# Tuning an antibody Fv against an Actinopolyspora DUF4304 protein

The target was a DUF4304 domain-containing protein from Actinopolyspora, and the binder was an antibody Fv. Every structure and binding outcome here was computed; none was measured.

Target sequence: MGQAQDVLAEMLRDDVAPALRELGLKGSGKRYRLPSREYLAEIGIQSSLSSSSEWLKFTVNVSVIHRAGYKELRESRTHLPERPSPNTMYSTSCQWQQRLGKLVDGQDRWWVLDAEGESRQEVAADLVAAVRDAGLPALRARIEGAA

Starting design: VH: EVQLQQSGAELVKPGASVKLSCTASGFNITSRSIHWVKQRPEQGLEWIGRIYAGDGNIKYDPKFQGKATITADTSSNTAYLQLSSLTSEDTAVYYCARGIWEKYWGQGTTLTVSS VL: DIVLTQSQKFMSTSVGDRVSVTCKASQNVANLLAWYQQKPGQSPKALIYSATRRFSGVPDRFTGSGSGTDFTLTISNVQSEDLAEYFCQQIYEYPLTFGGGTKLEIK

Co-folded model of the target and the binder:
């Protein structure tokens, strides 16, 4: 029997990551970036803390961090990680973050996978479409607009 | 073919205990959770809890803690719901169902608690 | 606990009509809501998952919509076999909860 976490990992590795890389993103697993010198522009997958081996739910965060601004923030808040996560909001002074579902249609969205992987193909296709049609355009607008 | 076969109707006295069964065919209960749901006329459906026999994890609605005990026997591919200290409020149809969005349901077991 | 309220306990309609069953959640459940049909004397049957997606074999006249707290099951071109009670369910958090049900009568 597969565990739901194994299904998620396999889906991300085999179905999602290749498609996101075709769109110009770099990365693997739960973390993908749009290359930029000035910004850390990323897509992060966030699993629910209530996940079990039977099933899990996850959501997706879209995050743009101004690299110089984050470095400056770390000087005054020295406990912050050297590499920030797209799934954490650190400061609005240097970061914009939004849920992917809200970018798609204004509503929070979670995806569900079970240990047997029955919905895996549908979930992968929906996730890739949401990134292509909403997430990636938002990242591009933020790194180009320097807002 | 996926099926959930539930045990037959029960007529029991207040204060007793009863153990209802749900036997799966067409899948192994270690691969999906088995959920228990109570239905009384005019009061709708109440989720009691579930067991995922694959890792032994059990969840209950707090309202049924102490009333309900959910177990499974993987060798017989059967889940169980035990109800203790029965009262007239326990008179209901009890369903088992497979999975998080309950696509497959048993036929239901009618429990009547009567003096 | 997340309370799901189906404000209409009973609805009456005719073959060929369009009818909408509503479900309101006491807090945000995102898209993690399902709809069930229960015909008299039968076990519940799943119709819709993830708020908008039909299970295989469910006729396309059944449509789910909404997200967050406000959800709707719409039945277009109602058929006589749609005589049933309809329930919503959330899986956003434990305990899993159901709406109180809406009984649809066909004239």
């Amino acid at each position: 029997m597969g565990q739901a976490q194994d299904v998620l990992a396999e889906m991300l590795r085999d179905d999602v990551a290749p498609a996101l890389r075709e769109l110009g993103l770099k990365g693997s697993g739960k973390r993908y970036r749009l290359p930029s010198r000035e910004y850390l522009a990323e897509i992060g997958i966030q699993s629910s803390l209530s996940s079990s081996s039977e099933w899990l739910k996850f959501t997706v965060n879209v995050s743009v961090i101004h690299r110089a601004g984050y470095k400056e923030l770390r000087e005054s808040r020295t406990h912050l990680p050297e590499r920030p996560s797209p799934n954490t909001m650190y400061s609005t002074s240097c970061q914009w973050q939004q849920r992917l579902g809200k970018l798609v249609d204004g509503q929070d969205r979670w995806w569900v996978l079970d240990a047997e992987g029955e919905s895996r193909q549908e979930v992968a296709a929906d996730l890739v479409a949401a990134v292509r049609d909403a997430g990636l355009p938002a990242l591009r607008a933020r790194i180009e607009g320097a807002a | 073919e996926v099926q959930l076969q539930q045990s037959g109707a029960e007529l029991v006295k207040p204060g007793a205990s009863v153990k209802l069964s749900c036997t799966a065919s067409g899948f192994n209960i270690t691969s999906r959770s088995i959920h228990w749901v109570k239905q009384r006329p005019e009061q709708g459906l109440e989720w009691i809890g579930r067991i995922y026999a694959g890792d032994g994890n059990i969840k209950y609605d707090p309202k049924f803690q102490g009333k309900a005990t959910i177990t499974a026997d993987t060798s017989s591919n059967t889940a169980y719901l035990q109800l203790s200290s029965l009262t007239s409020e326990d008179t209901a149809v009890y369903y088992c169902a497979r999975g998080i969005w309950e696509k497959y349901w048993g036929q239901g077991t009618t429990l009547t608690v009567s003096s | 606990d997340i309370v799901l309220t189906q404000s209409q306990k009973f609805m009456s309609t005719s073959v060929g009509d369009r009818v909408s069953v509503t479900c309101k959640a006491s807090q945000n459940v995102a898209n993690l809501l399902a709809w069930y049909q229960q015909k008299p004397g039968q076990s519940p049957k799943a119709l819709i998952y993830s708020a908008t997606r039909r299970f295989s074999g469910v006729p396309d006249r059944f449509t789910g919509s909404g997200s967050g707290t406000d959800f709707t099951l719409t039945i277009s071109n109602v058929q006589s076999e749609d005589l049933a009670e309809y329930f919503c369910q959330q899986i956003y958090e434990y305990p899993l909860t159901f709406g109180g049900g809406t009984k649809l009568e066909i004239k």

Residues are numbered sequentially along each chain, not by an antibody scheme. Binder residues carry the label VH or VL, and the rest are the target's.

In the starting design, VH Ser33, Arg50, Tyr52 and Asp55 gathered around Ser53 and Glu54 in a target loop, while VH Arg32 faced an acidic patch. CDR-H3 rested on Trp55 and Val112. VL covered Lys57 and the loop from Gln107 to Trp110, and VL Arg53 formed salt bridges with Glu122 and Asp126 on a helix. This design was the first parent sequence, meaning the best so far, against which each mutant was compared.

## 1. VL Tyr92 and Tyr94

With glutamate in place of VL Tyr92 and valine in place of VL Tyr94, predicted affinity fell sharply. In the parent sequence, these CDR-L3 residues formed hydrogen bonds, VL Tyr92 through its backbone to Lys57 and VL Tyr94 to Trp55. The mutant could not be placed reliably on the target. Removing both rings may have left this surface poorly covered, but their effects could not be separated.

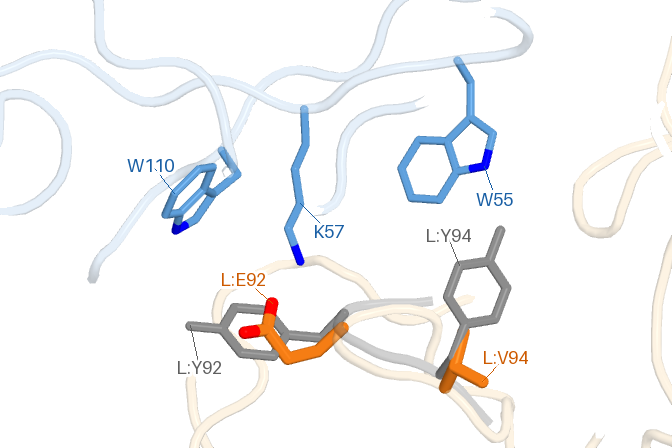
Glutamate at VL 92 and valine at VL 94 are overlaid on the parent pose near Trp55, Lys57 and Trp110, with old side chains gray, new ones orange and target residues blue. Only one of the repeated predictions is pictured each time, with dashes for its possible hydrogen bonds; the description keeps to bonds found in a majority of the models.

## 2. VH Tyr52 and VL Ile91

Phenylalanine in place of VH Tyr52, together with proline in place of VL Ile91, ranked far lower. The CDR-H2 tyrosine had lain against Ser53 and Glu54, while the isoleucine only grazed Trp55, Lys57 and Val112. No dependable pose emerged. Either the missing hydroxyl or proline's constraint on the CDR-L3 backbone could have been responsible.

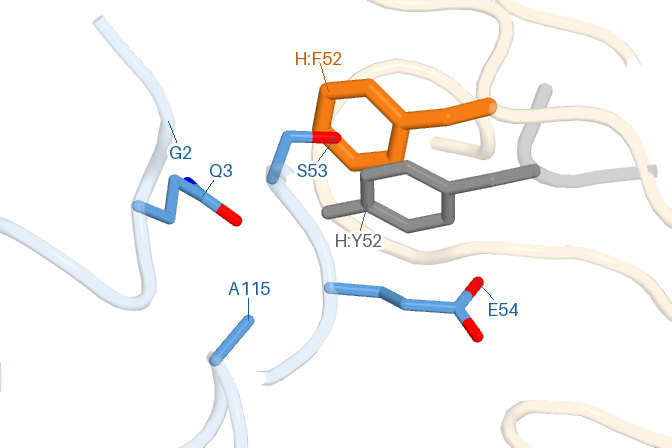
Phenylalanine at VH 52 is shown with Ser53, Glu54 and Ala115.

## 3. VH Asp55 and VL Ala30

This mutant carried glycine in place of VH Asp55 and proline in place of VL Ala30, and it came out behind in the prediction. The aspartate had hydrogen-bonded to Ser53, and the CDR-L1 alanine had rested against Asp108. Glycine has no side chain to make that bond, and proline restricts a loop's shape. With the new pose uncertain, both remained possible causes.

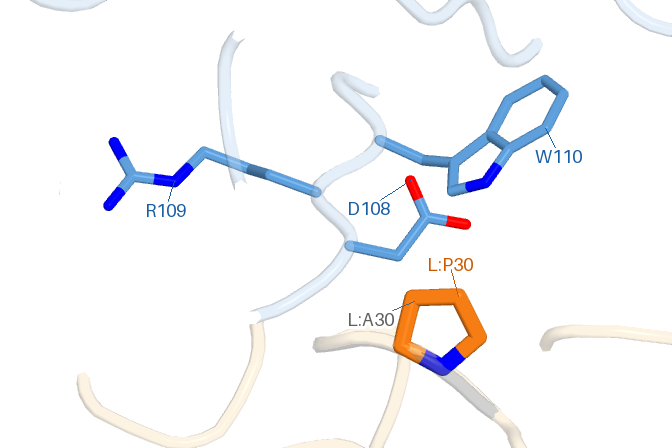
Proline at VL 30 is superimposed on the parent pose beside Asp108, Arg109 and Trp110.

## 4. VH Arg32 and Asp55

Computed binding went down steeply with asparagine in place of VH Arg32 and glutamine in place of VH Asp55. The CDR-H1 arginine had formed salt bridges with Asp114, Glu116 and Glu118, which a short, neutral asparagine cannot do. Glutamine also altered the reach and charge of Ser53's partner. The model found no convincing pose, and either change might account for that.

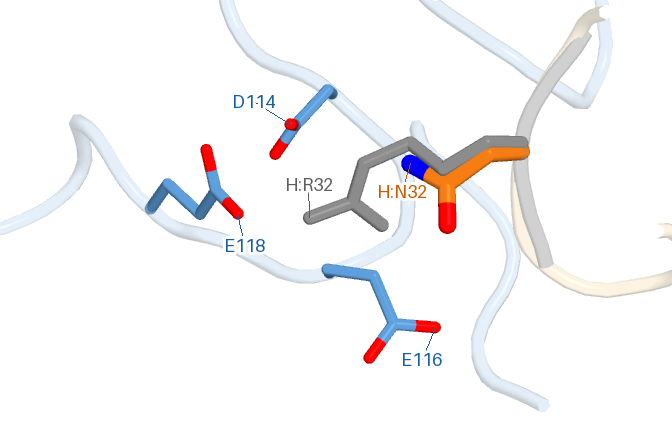
Asparagine at VH 32 is laid over the parent pose near Asp114, Glu116 and Glu118.

## 5. VH Asp55

Asparagine in place of VH Asp55, with no other change, was far inferior by the score. Asparagine is about the size of aspartate and can also form hydrogen bonds, yet the Fv no longer had a well-defined position. This suggested that the charged carboxylate, a strong acceptor for Ser53, mattered in itself. That reading also fitted the mutants with glycine or glutamine here.

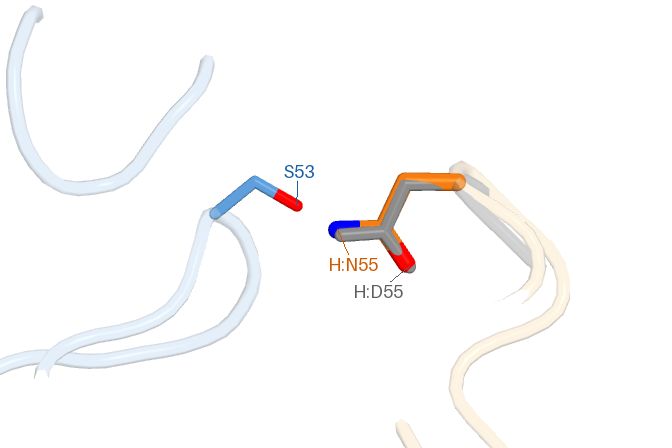
Asparagine at VH 55 is overlaid on the parent pose next to Ser53.

## 6. VH Ser31

A mutant with methionine in place of VH Ser31 ranked lower. The CDR-H1 serine had merely brushed Glu116, and no reliable pose was found after the change. So light a contact did not explain the result, although a long, nonpolar side chain may have been a poor neighbour for the acidic patch.

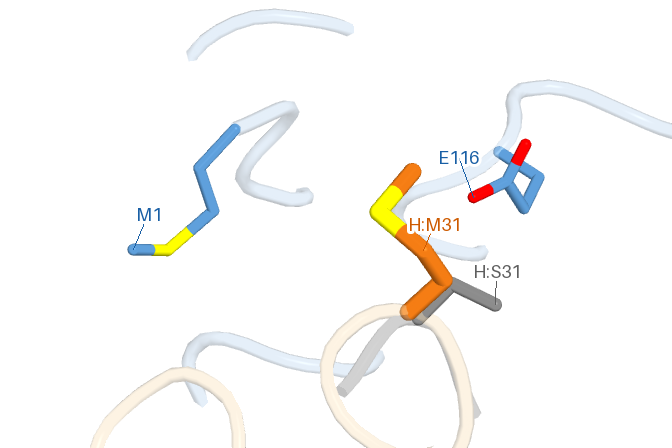
Methionine at VH 31 appears with the target's Met1 and Glu116.

## 7. VL Tyr94

Predicted affinity fell a long way with isoleucine in place of VL Tyr94. Isoleucine has no polar group to take over the tyrosine's hydrogen bond to Trp55, and the mutant's placement was uncertain. Together with the earlier valine, this suggested that a branched, purely nonpolar side chain suited the position poorly.

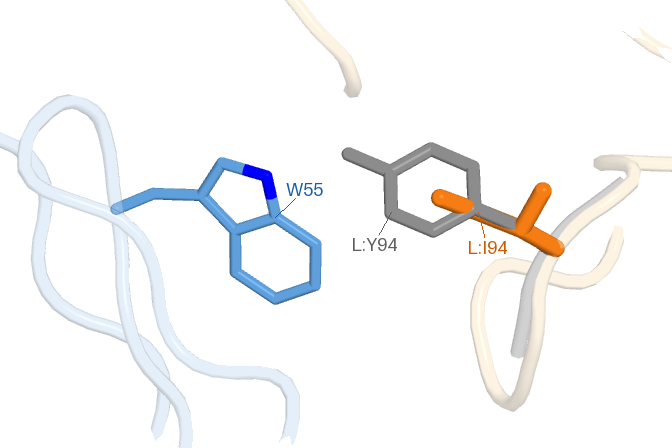
Isoleucine at VL 94 is superimposed on the parent pose beside Trp55.

## 8. VH His35 and Tyr52

Arginine in place of VH His35, combined with asparagine in place of VH Tyr52, was inferior by the score. The histidine had only just reached Glu54, whereas the tyrosine had packed against it and Ser53. An arginine near a glutamate can look attractive, but no trustworthy pose appeared. Its bulk, or the loss of the tyrosine ring, may have outweighed any attraction.

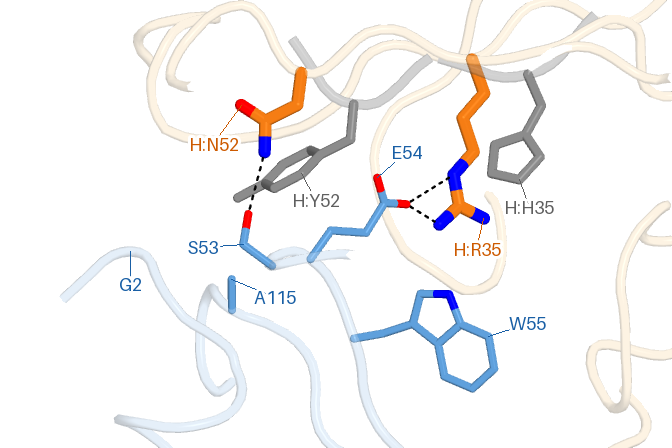
Asparagine at VH 52 and arginine at VH 35 are shown near Ser53, Glu54 and Trp55.

## 9. VH Ser33 and Arg50

With proline in place of VH Ser33 and glycine in place of VH Arg50, computed binding went down. Both original residues had held Glu54, the serine through backbone and side-chain hydrogen bonds and the arginine through a salt bridge. Proline has neither a backbone NH nor a hydroxyl, and glycine has no charge. The pose was unresolved, plausibly because Glu54 had lost these partners together.

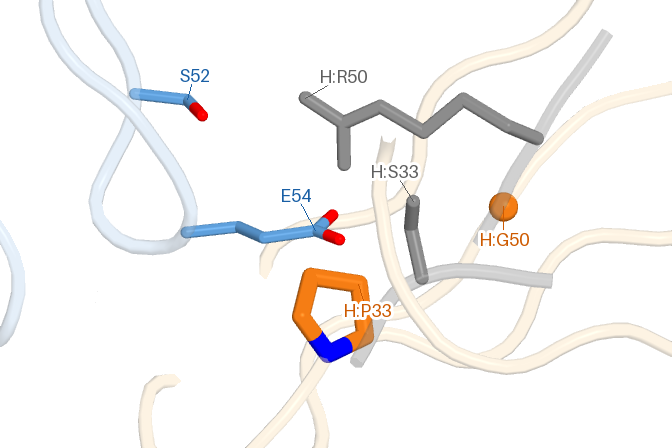
Proline at VH 33 and glycine at VH 50 are drawn with Ser52 and Glu54.

## 10. VH Ile100 and VL Tyr92

Valine in place of VH Ile100 and tryptophan in place of VL Tyr92 came out far ahead in the prediction. In CDR-H3, the smaller valine still packed against Trp55. The tryptophan kept the backbone hydrogen bond to Lys57 and added packing against Lys57 and Trp110. Its broad ring probably suited the lysine's hydrocarbon stem and the neighbouring indole, although neither change was tested alone.

Elsewhere, VH Asp55 and Asn57 gained hydrogen bonds to the backbone of Ser53 and Ser51 respectively, and VH Asn57 settled against Ser52. VH Ser33 stopped packing on Glu54, and VL Tyr94 lost its bond to Trp55. Both changes entered the parent sequence.

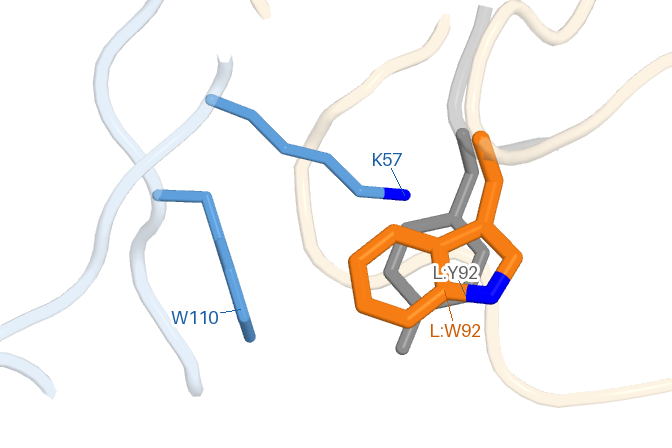
Tryptophan at VL 92 is shown with Lys57 and Trp110.

## 11. VH Ser33 and VL Trp92

The mutant with asparagine in place of VH Ser33 and phenylalanine in place of VL Trp92 ranked much lower than the new parent sequence. It had no dependable pose. Asparagine may have been too large to reproduce the serine's hydrogen bonds to Glu54, and phenylalanine offered less surface to Lys57 and Trp110. The blame could not be divided between them.

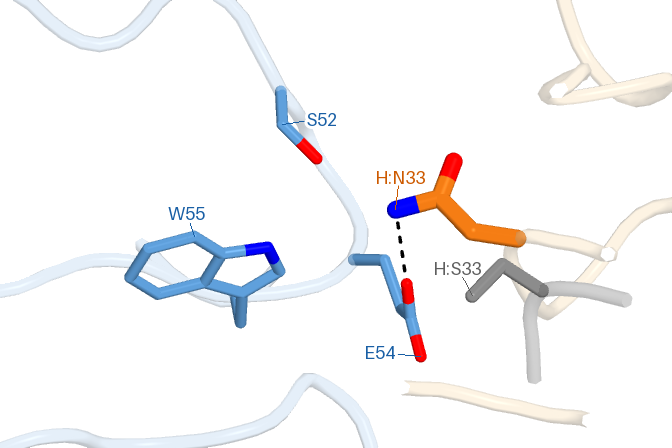
Asparagine at VH 33 appears with Ser52, Glu54 and Trp55.

## 12. VH Lys59 and VL Thr52

Predicted affinity rose with glutamine in place of VH Lys59 and serine in place of VL Thr52. The CDR-H2 lysine had hardly touched Ser51, whereas the glutamine hydrogen-bonded to it. The model also showed a salt bridge from VH Arg50 to Glu54, and hydrogen bonds from VH Asp55 to Ser52 and VL Tyr94 to Trp55. VL 52, in CDR-L2, had no consistent target contact before or after. The glutamine was thus the likelier contributor, though it was not tested separately. Both changes were carried forward.

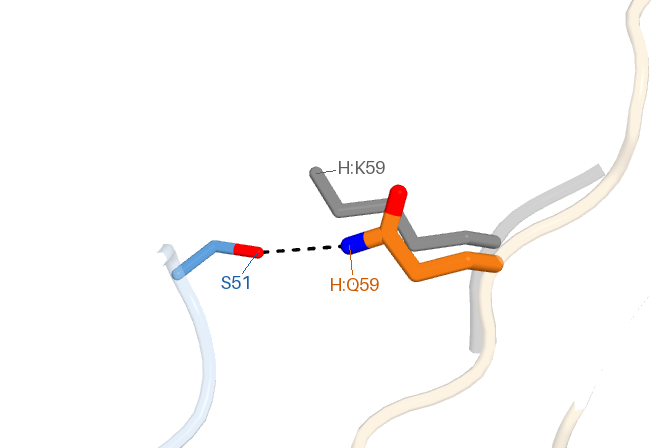
Glutamine at VH 59 is drawn beside Ser51.

## 13. VH Asn57

Tryptophan in place of VH Asn57 put the design far behind in the prediction. The CDR-H2 asparagine had bonded to the Ser51 backbone and fitted against Ser52, and without it no credible pose remained. A bulky indole probably crowded this serine-rich loop while giving up the amide's hydrogen bond.

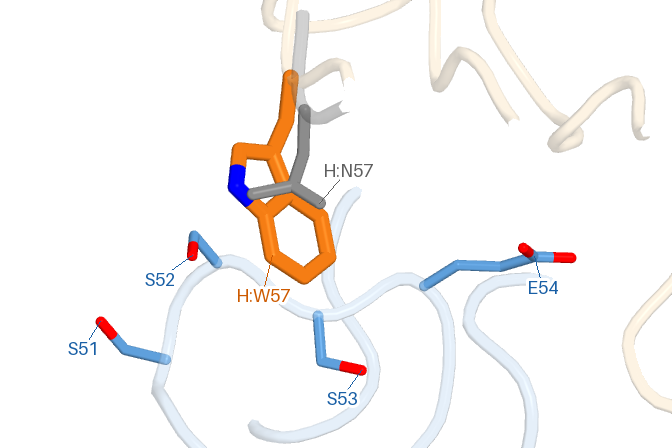
Tryptophan at VH 57 is shown with Ser51, Ser52, Ser53 and Glu54.

## 14. VL Leu32

With tyrosine in place of VL Leu32, computed binding went down sharply. The CDR-L1 leucine had nestled against Lys57, Trp110 and Val112. The mutant took a different pose, in which the tyrosine bonded to the backbone of Asp15 and packed against Ala19, Ala125 and Val128. The longer, rigid side chain probably did not fit the original site, and its new contacts did not compensate.

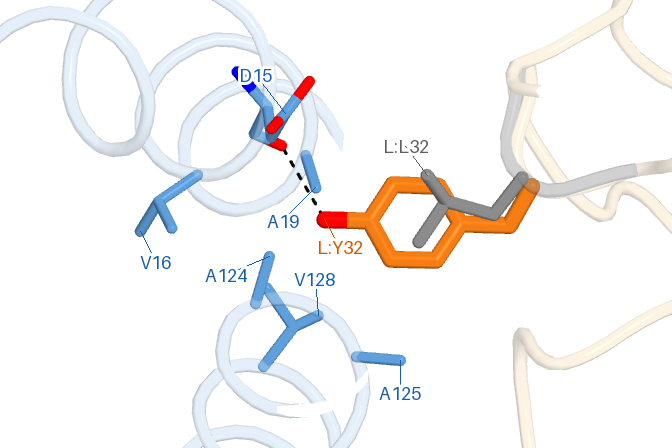
Tyrosine at VL 32 is shown near Asp15, Ala19, Ala125 and Val128, with the parent binder laid onto the new pose.

## 15. VL Tyr94

Glutamate in place of VL Tyr94 was superior by the score. The tyrosine had hydrogen-bonded to Trp55, while the glutamate bonded to Ser51. VH Arg50 exchanged its Glu54 salt bridge for a hydrogen bond to Ser51, and VH Gln59 lost its bond to that serine. VH Tyr52 and Asp55 now packed against Ser52, although the aspartate stopped hydrogen-bonding to it.

Set beside valine and isoleucine, which were tried in an earlier parent sequence, this suggested that VL 94 needed a hydrogen-bonding group more than a ring. The change was kept.

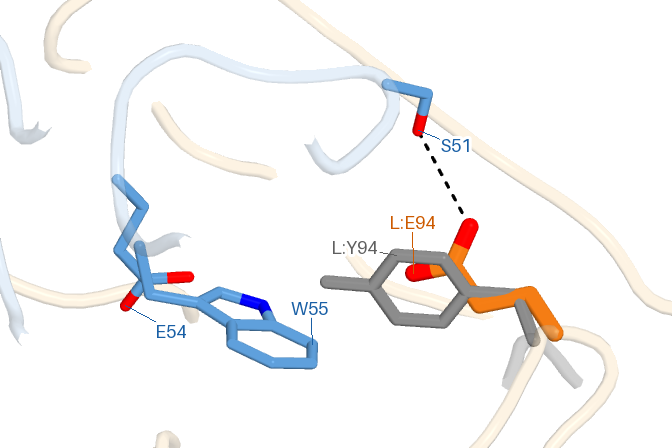
Glutamate at VL 94 appears with Ser51, Glu54 and Trp55.

## The final design

Mutant 15 was the best overall, ranking far higher than the start, with a confidently predicted interface. It carried Gln59 and Val100 in VH, and Ser52, Trp92 and Glu94 in VL.

Final design: VH: EVQLQQSGAELVKPGASVKLSCTASGFNITSRSIHWVKQRPEQGLEWIGRIYAGDGNIQYDPKFQGKATITADTSSNTAYLQLSSLTSEDTAVYYCARGVWEKYWGQGTTLTVSS VL: DIVLTQSQKFMSTSVGDRVSVTCKASQNVANLLAWYQQKPGQSPKALIYSASRRFSGVPDRFTGSGSGTDFTLTISNVQSEDLAEYFCQQIWEEPLTFGGGTKLEIK

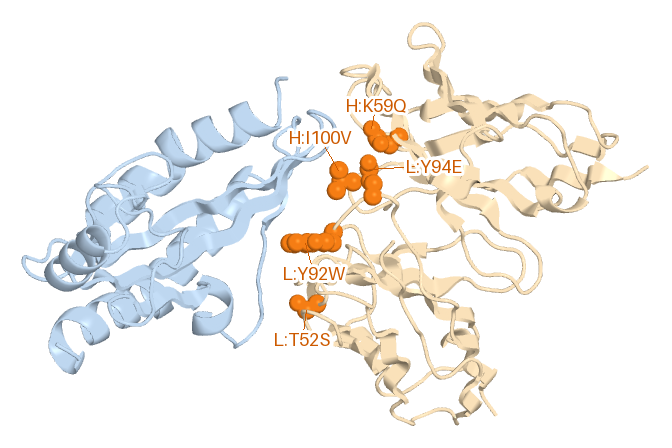
The final complex is shown with the target pale blue, the binder pale orange and the side chains that differ from the start as orange spheres.

## What this target wants from a binder

Along the loop from Ser51 to Glu54, the predictions favor well-placed hydrogen-bonding side chains: aspartate at VH 55, asparagine at VH 57 and glutamate at VL 94. VH Ser33, Arg50 and Tyr52 completed that network, though they were only ever changed in pairs with another position.

Around Trp55, Lys57 and Trp110, the predictions favor close nonpolar packing, with leucine at VL 32 and the combination of valine at VH 100 and tryptophan at VL 92. The acidic patches stayed paired with VH Arg32 and VL Arg53, so positive charge looks appropriate there, although the first was never changed alone and the second never at all.

The predictions argue against neutralising VH Asp55, adding bulk at VH 31, VH 57 or VL 32, and putting a branched nonpolar side chain at VL 94.